The target was a viral C-type lysozyme inhibitor domain-containing protein.

Target sequence: MKYLLIIATLFSTQAMATDMVCSADGFQTVFKVDGNTLIDTNEHVVAEEISTGKFMAQDQFGEVVYTIHGNKIVMQFSGVIKEYNCK

Starting nanobody, numbered sequentially along the chain: EVQLVESGGGLVQPGGSLRLSCAASGSIPNIIRQAWYRQAPGKGRELVAGIRIFDIKVYADSVKGRFTISRDNAKNTLYLQMNSLRPEDTAVYYCAFLLRGPSYSSAEEYWGQGTLVTVSS

Modelled complex:
Amino acid sequence: MKYLLIIATLFSTQAMATDMVCSADGFQTVFKVDGNTLIDTNEHVVAEEISTGKFMAQDQFGEVVYTIHGNKIVMQFSGVIKEYNCK
Amino acid sequence: EVQLVESGGGLVQPGGSLRLSCAASGSIPNIIRQAWYRQAPGKGRELVAGIRIFDIKVYADSVKGRFTISRDNAKNTLYLQMNSLRPEDTAVYYCAFLLRGPSYSSAEEYWGQGTLVTVSS
Repeated sequence: MKYLLIIATLFSTQAMATDMVCSADGFQTVFKVDGNTLIDTNEHVVAEEISTGKFMAQDQFGEVVYTIHGNKIVMQFSGVIKEYNCK
Repeated sequence: EVQLVESGGGLVQPGGSLRLSCAASGSIPNIIRQAWYRQAPGKGRELVAGIRIFDIKVYADSVKGRFTISRDNAKNTLYLQMNSLRPEDTAVYYCAFLLRGPSYSSAEEYWGQGTLVTVSS
């Protein structure tokens, strides 16, 4: 009777994480994209994927949506659209 | 260390106006958010107005058109102009700044001690 091999697979989900260094209108941030999560590190926003490449968070300031388009991330908040250019 | 001091509260008649100020002492690098909150007796603290990245301003529905948030970065001061005041605006008003720390998980939240606004006939 061999053990159950608990494959606590930390590897792949975290190894899929991507850090994108991005700027818009003189503001700079790092987006950390890890599976179903996007973190706007400068704004301290944790957004969850709601469709492929589209992430949403909600707080008392309202709903923010981030959409990844190649090397760009589009932020939508309170009717304002800002496009981050990422490297 | 940042300290926030609110001023401008007081007793005012319905329909009146007040201007709140929140002066910050010390250097305030990397502000993420600046906001006014209020807490009425027996209720939780609620966001009244805020400023975030790209100078985007947000307001609670109950104060839109009556309150205006603004700031003077040279003076490290946040303002709230309150017009057409109603009895339901009676609360302790708090300013809050969120400053980015060395990492995204180390943001520092700073609060003033509050200023009382009473709207009563």

Nothing here was measured: all structures and effects on binding are computed predictions.

The binder bearing Arg52Tyr + Tyr104Asn was predicted to engage the target far less tightly than the starting nanobody, which remained the current lead. In CDR2, Arg52 had formed a salt bridge with target Glu43 while lying against Phe61 and Phe77; tyrosine kept only Phe77. In CDR3, Tyr104 had touched target Thr41 and made a backbone hydrogen bond to His44, whereas asparagine found no lasting partner. Either loss could have contributed.

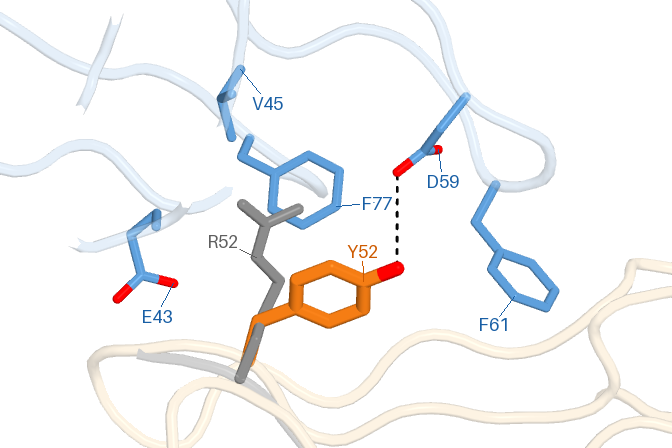
Arg52Tyr near target Glu43, Phe61 and Phe77, with the old side chain gray, the new one orange and target residues blue. Throughout, dashed lines are the polar contacts of just the one model drawn; only those that persist from model to model count as bonds in the text.

Relative to the current lead, Ile53Leu + Tyr104Gln weakened the modelled association. Leucine in CDR2 retained the contacts of Ile53 with target Phe27 and Glu43, adding Asn42 and a backbone hydrogen bond to Glu43. Gln104 exchanged target Thr41 and His44 for Val30, while binder Ser105 took up a backbone bond to His44. These new contacts evidently did not compensate, and the pair was dropped.

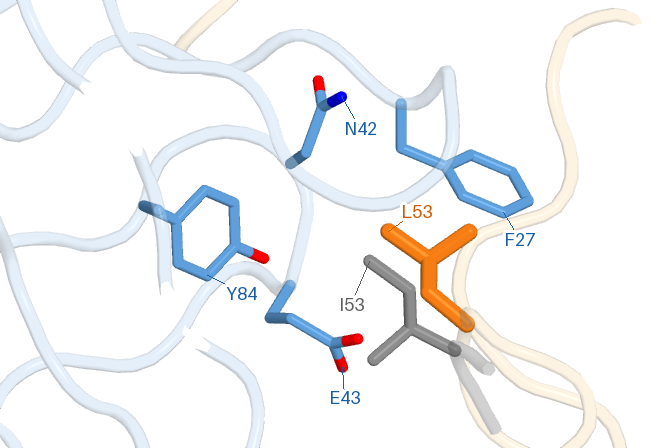
Ile53Leu with target Phe27, Asn42 and Glu43.

Predicted engagement of the target by the Val58Ile + Ser106Gly variant persisted essentially unchanged. Isoleucine in CDR2 covered target Phe61 and Phe77 as valine had, and CDR3 position 106 only grazed His44 with either residue. Binder Arg33 gained a salt bridge to target Asp59, and framework Tyr37 a hydrogen bond to Gln60, without evident benefit. The current lead stood.

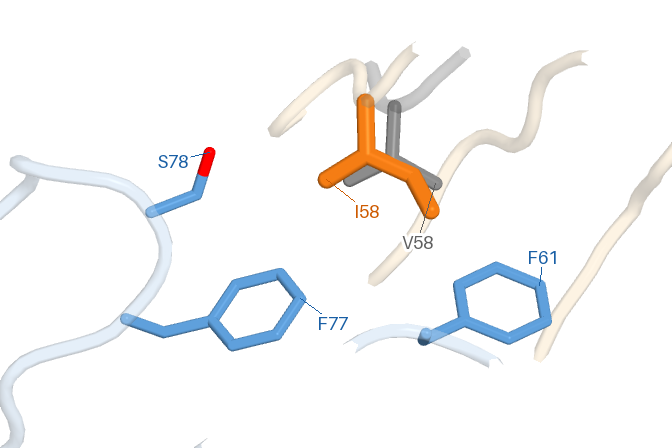
Val58Ile beside target Phe61 and Phe77.

Under Arg52Lys + Phe54Tyr, predicted binding was severely impaired, and the design was set aside. No reliable bound arrangement emerged, so the new contacts could not be read. In the current lead, Phe54 of CDR2 occupied a largely nonpolar site formed by target Ala24, Asp25, Phe27, Met75, Lys82 and Tyr84. An added hydroxyl might fit poorly there, and lysine, though positive, lacks arginine's flat, hydrogen-bonding guanidinium group.

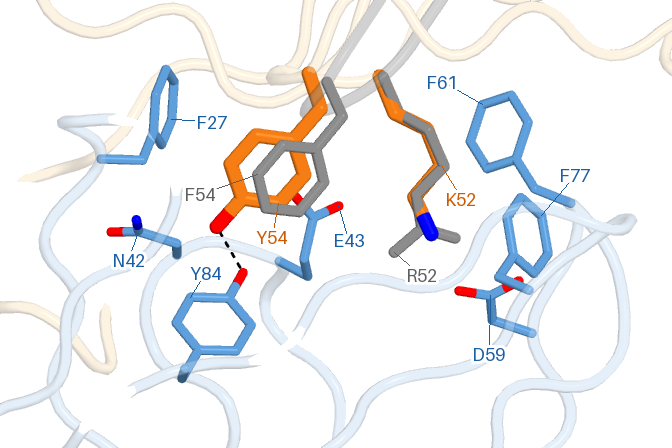
Arg52Lys + Phe54Tyr with target Phe27, Glu43, Phe61, Phe77 and Tyr84.

When Tyr104Ile + Ser106Asp was compared with the current lead, the computed outcome was positive for binding. Ile104 kept the backbone bond to target His44 and traded Thr41 for contacts with Ile39, His44 and Val46, a plausible match of aliphatic side chain to nonpolar strand surface. Asp106 had no persistent partner. Binder Arg100 gained a hydrogen bond to the backbone of target Asn42, and the extra Arg33 and Tyr37 interactions seen earlier reappeared. This design became the current lead.

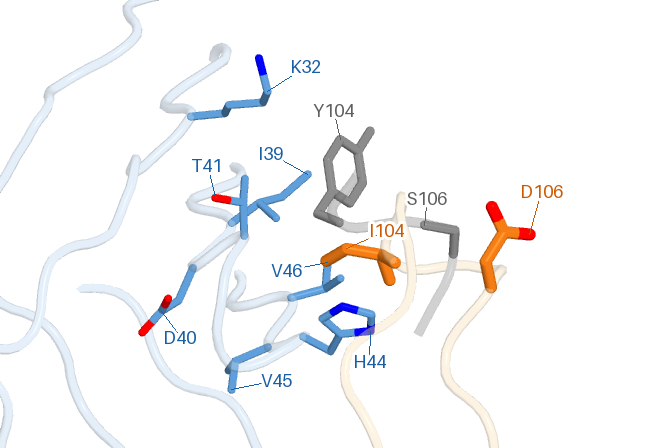
Tyr104Ile + Ser106Asp near target Ile39, Thr41, His44 and Val46.

With Ile53Ser + Leu98Phe, recognition of the target was expected to deteriorate. Ser53 hydrogen-bonded to target Asn42 and Glu43 but abandoned Phe27, and binder Ile32 lost Glu43. In CDR3, Phe98 reached target Gln60, where leucine had made no consistent contact. Polar bonds, which must compete with water, may have been poor payment for nonpolar burial. Neither change was kept.

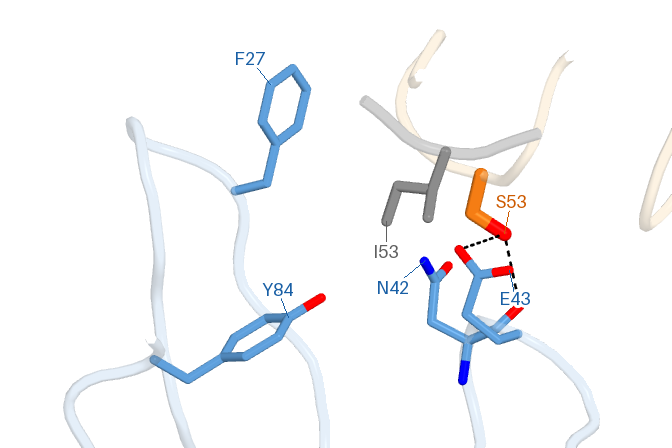
Ile53Ser with target Phe27, Asn42 and Glu43.

The binder bearing Ile56Arg + Ser103Arg was predicted to hold the target much less tightly than the current lead, and was discarded. Ile56 in CDR2 had rested on target Phe77 and Val80, while Ser103 in CDR3 had merely brushed His44. The variant could not be placed on the target with confidence. A long, charged side chain on that hydrophobic patch was a possible cause, though either arginine might have interfered.

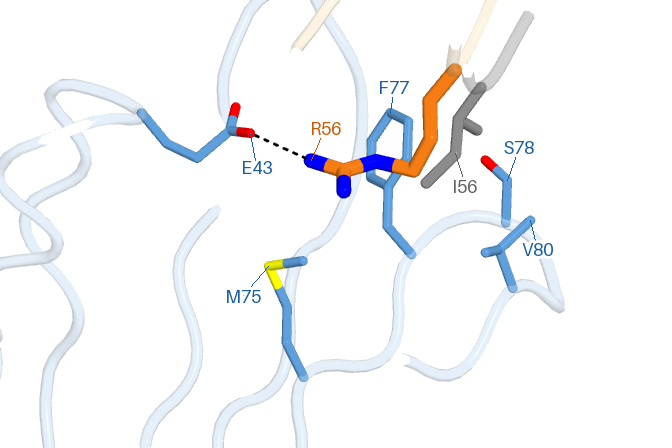
Ile56Arg near target Phe77 and Val80.

Relative to the current lead, Leu98Tyr + Ser105Asp strengthened the predicted association, and both changes were carried forward. Tyr98 lay against target Gln60, which lost its contacts with binder Tyr37 and gained a hydrogen bond from Arg33. Position 105 had no stable partner before or after. The aromatic ring may have filled space that leucine left open, although Phe98 had also reached Gln60 in a rejected design, and an indirect effect of Asp105 remained possible.

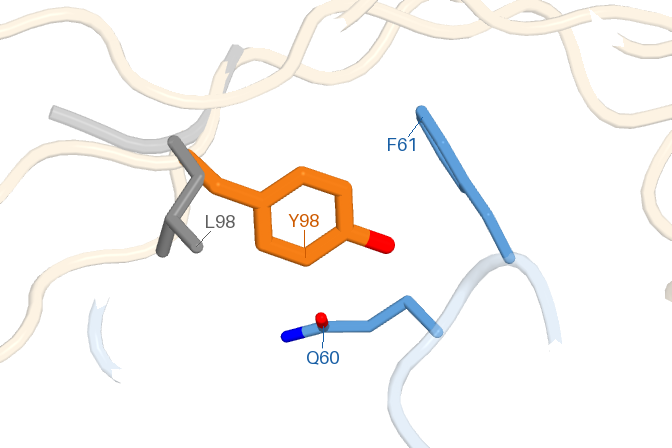
Leu98Tyr beside target Gln60 and Phe61.

Modelled engagement by the Phe54Leu + Arg100Asn variant waned sharply, leaving the current lead in place. Leu54 retained only target Phe27 and Tyr84 from the site that phenylalanine had filled. Arg100 in CDR3 had hydrogen-bonded to both the backbone and side chain of target Asn42; the shorter asparagine bonded to His44 instead. Both replacements appeared too small to do the original jobs.

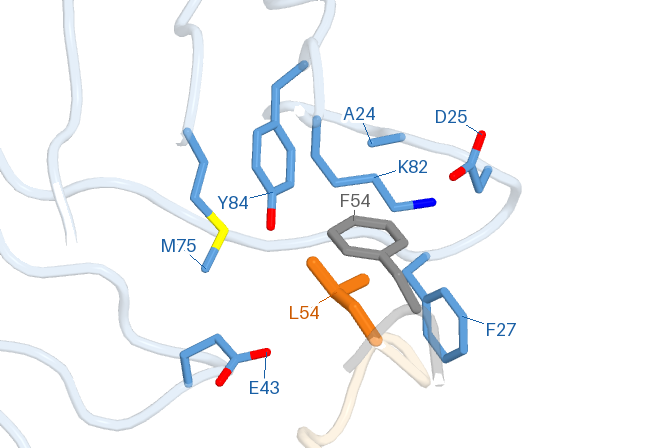
Phe54Leu among target Ala24, Asp25, Phe27, Met75, Lys82 and Tyr84.

Under Gln34Val + Ala107Val, predicted binding was improved, and this design became the current lead. Position 34 in CDR1 only skimmed target Phe61 with either residue, and Val107 in CDR3 touched His44 more lightly than alanine had. These contacts did not explain the gain, which may have come from a resettling of CDR3. Binder Tyr98 reached target Phe61, Ile104 reached Lys32, and a backbone bond to His44 passed from Gly101 to Ser103, while Ile32 and Ile104 ceased to lean on His44.

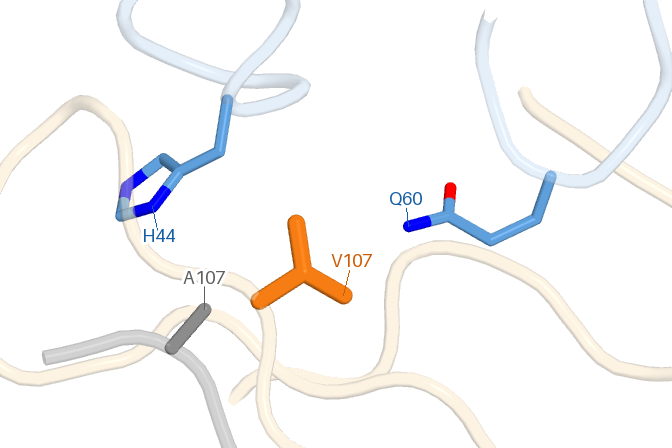
Ala107Val near target His44 and Gln60.

For Phe54Tyr + Arg100Tyr, the computed outcome was strongly negative for binding, and the pair was not retained. Tyr54 kept target Phe27 but left the rest of its site and hydrogen-bonded to Asn42. Tyr100 touched His44 without arginine's bonds to Asn42. Binder Ile53 and Ile56 also lost target Phe27 and Val80, respectively, suggesting that CDR2 had been displaced.

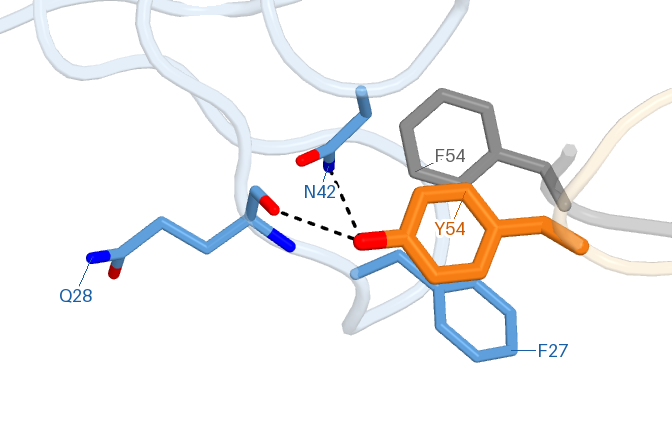
Phe54Tyr with target Phe27, Gln28 and Asn42, the old binder laid onto the new pose.

With Arg100Asn + Ser103Asp, recognition was expected to deteriorate markedly, so the current lead stayed. Asp103 preserved serine's backbone bond to target His44, but Asn100 again bonded to His44 and surrendered Asn42. Binder Tyr98 also lost target Phe61. Since Phe54 was untouched this time, the result pointed toward Arg100 mattering in itself, although a penalty from the new negative charge could not be excluded.

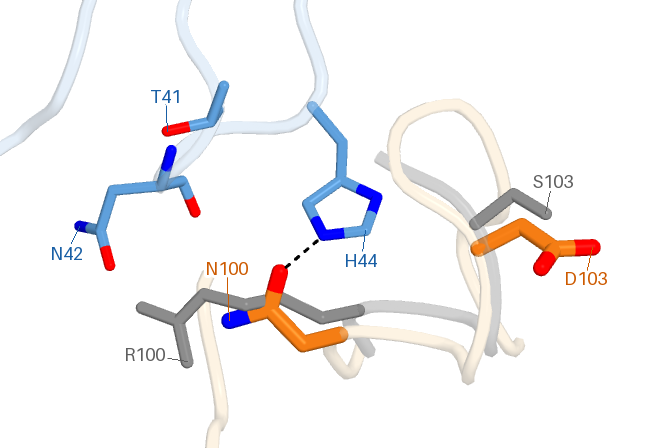
Arg100Asn + Ser103Asp with target Thr41, Asn42 and His44.

The binder bearing Arg33Lys + Arg52Phe was predicted to engage the target far less tightly than the current lead, and was rejected. Arg33 in CDR1 had formed salt bridges with target Glu43 and Asp59, plus hydrogen bonds to Gln60 and the Glu43 backbone; lysine kept only the contact with Phe61. Phe52 still met target Phe61 and Phe77 but lacked the salt bridge that Arg52 by now made with Asp59. The acidic patch was apparently left without its partners.

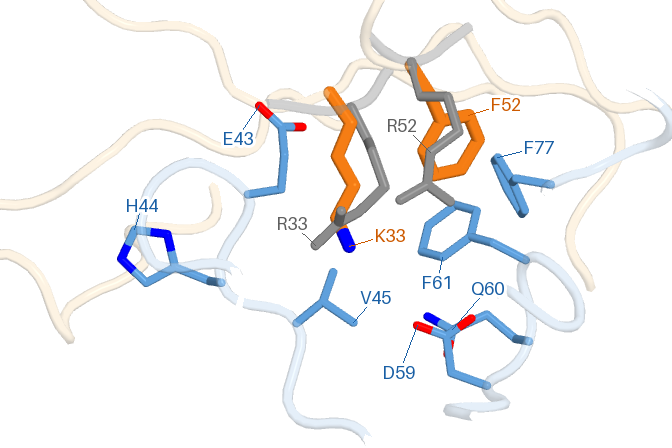
Arg33Lys + Arg52Phe near target Glu43, Asp59, Gln60, Phe61 and Phe77.

Relative to the current lead, Arg52Trp + Ile53Phe weakened the computed association and was not adopted. Trp52 spread across target Val45, Asp59, Phe61, Val64 and Phe77 and hydrogen-bonded to Glu43. Phe53 gave up Phe27 while gaining Val64 and Phe77. The broader coverage may have softened the cost, but the salt bridges from binder Arg52 to Asp59 and from Arg33 to Glu43 were both gone.

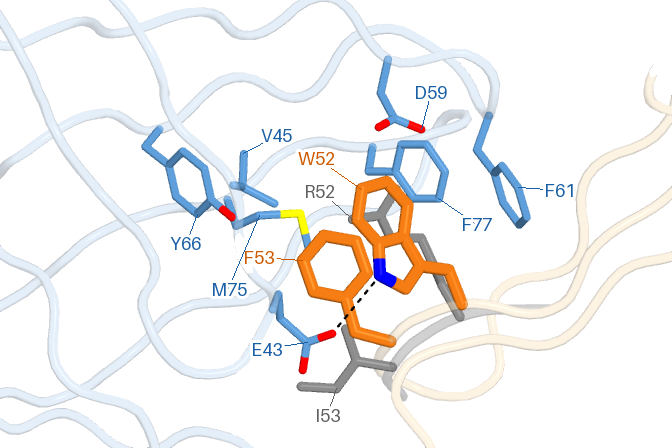
Arg52Trp + Ile53Phe with target Glu43, Val45, Asp59, Phe61, Met75 and Phe77.

Predicted engagement by the Arg52Phe + Arg100Gln variant fell steeply, and the current lead was kept. Phe52 once more preserved the aromatic contacts without the salt bridge to target Asp59. Gln100 lost Asn42 and made only glancing contact with His44. Neutral side chains seemed unable to reproduce the polar interactions of these arginines.

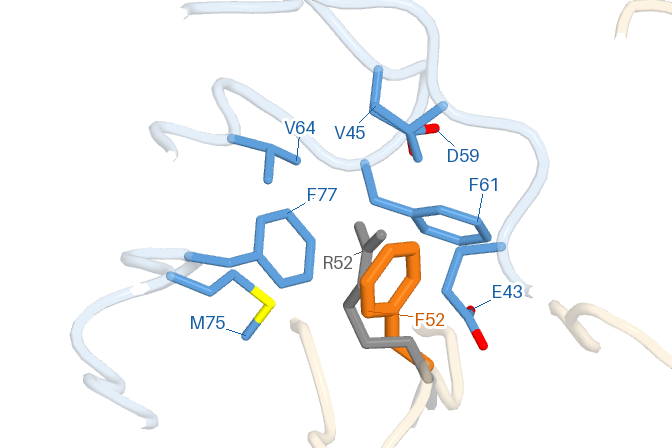
Arg52Phe near target Asp59, Phe61 and Phe77.

Under Phe54Tyr + Ile104Thr, modelled binding was greatly impaired, and neither change was taken up. Tyr54 again kept only target Phe27 of its old neighbors, hydrogen-bonding to Asn42 and the Gln28 backbone. Thr104 retained Thr41 but lost Lys32, Ile39 and the backbone bond to His44. The recurring departure of Tyr54 suggested that its site did not accommodate a hydroxyl.

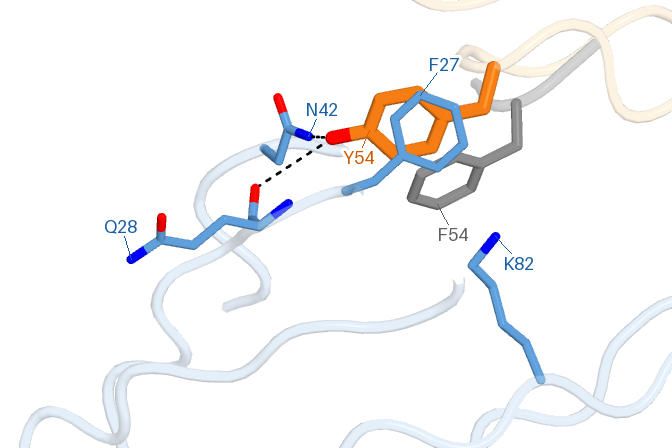
Phe54Tyr with target Phe27, Gln28, Asn42 and Lys82, the old binder laid onto the new pose.

The best design overall combined Gln34Val + Leu98Tyr + Tyr104Ile + Ser105Asp + Ser106Asp + Ala107Val. It was predicted to bind far better than the starting nanobody, with a confidently modelled interface.

Final sequence: EVQLVESGGGLVQPGGSLRLSCAASGSIPNIIRVAWYRQAPGKGRELVAGIRIFDIKVYADSVKGRFTISRDNAKNTLYLQMNSLRPEDTAVYYCAFYLRGPSIDDVEEYWGQGTLVTVSS

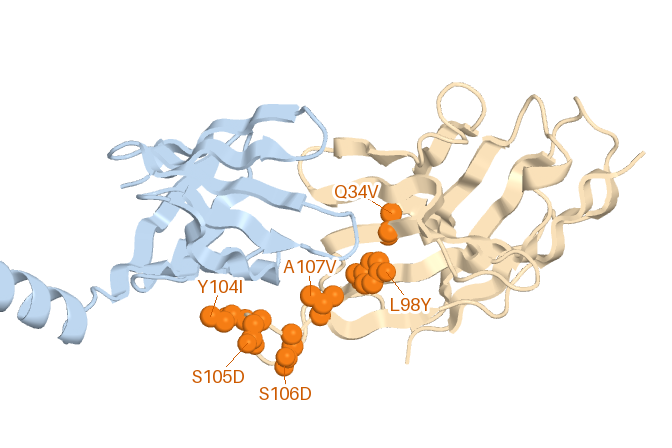
The final complex, with the target pale blue, the binder pale orange and side chains that differ from the start shown as orange spheres.

The predictions favored a hydrophobic CDR2, with binder Phe54 in the site around target Phe27, Met75 and Tyr84, Ile53 beside it, Ile56 on Phe77 and Val80, and valine or isoleucine at 58 against Phe61 and Phe77. They also favored arginine at binder positions 33 and 52, facing the acidic Glu43 and Asp59, and at 100, bonding to Asn42. The gains came with tyrosine at 98 against target Gln60 and Phe61, isoleucine at 104 near Ile39 with its backbone bonded to His44, and peripheral valines and aspartates whose roles were unclear.

Because changes came in pairs, each preference remained an inference. The predictions argued against replacing those arginines, even with lysine, against tyrosine or leucine at 54, and against polar or charged side chains at 53, 56 and 104, even where new hydrogen bonds appeared.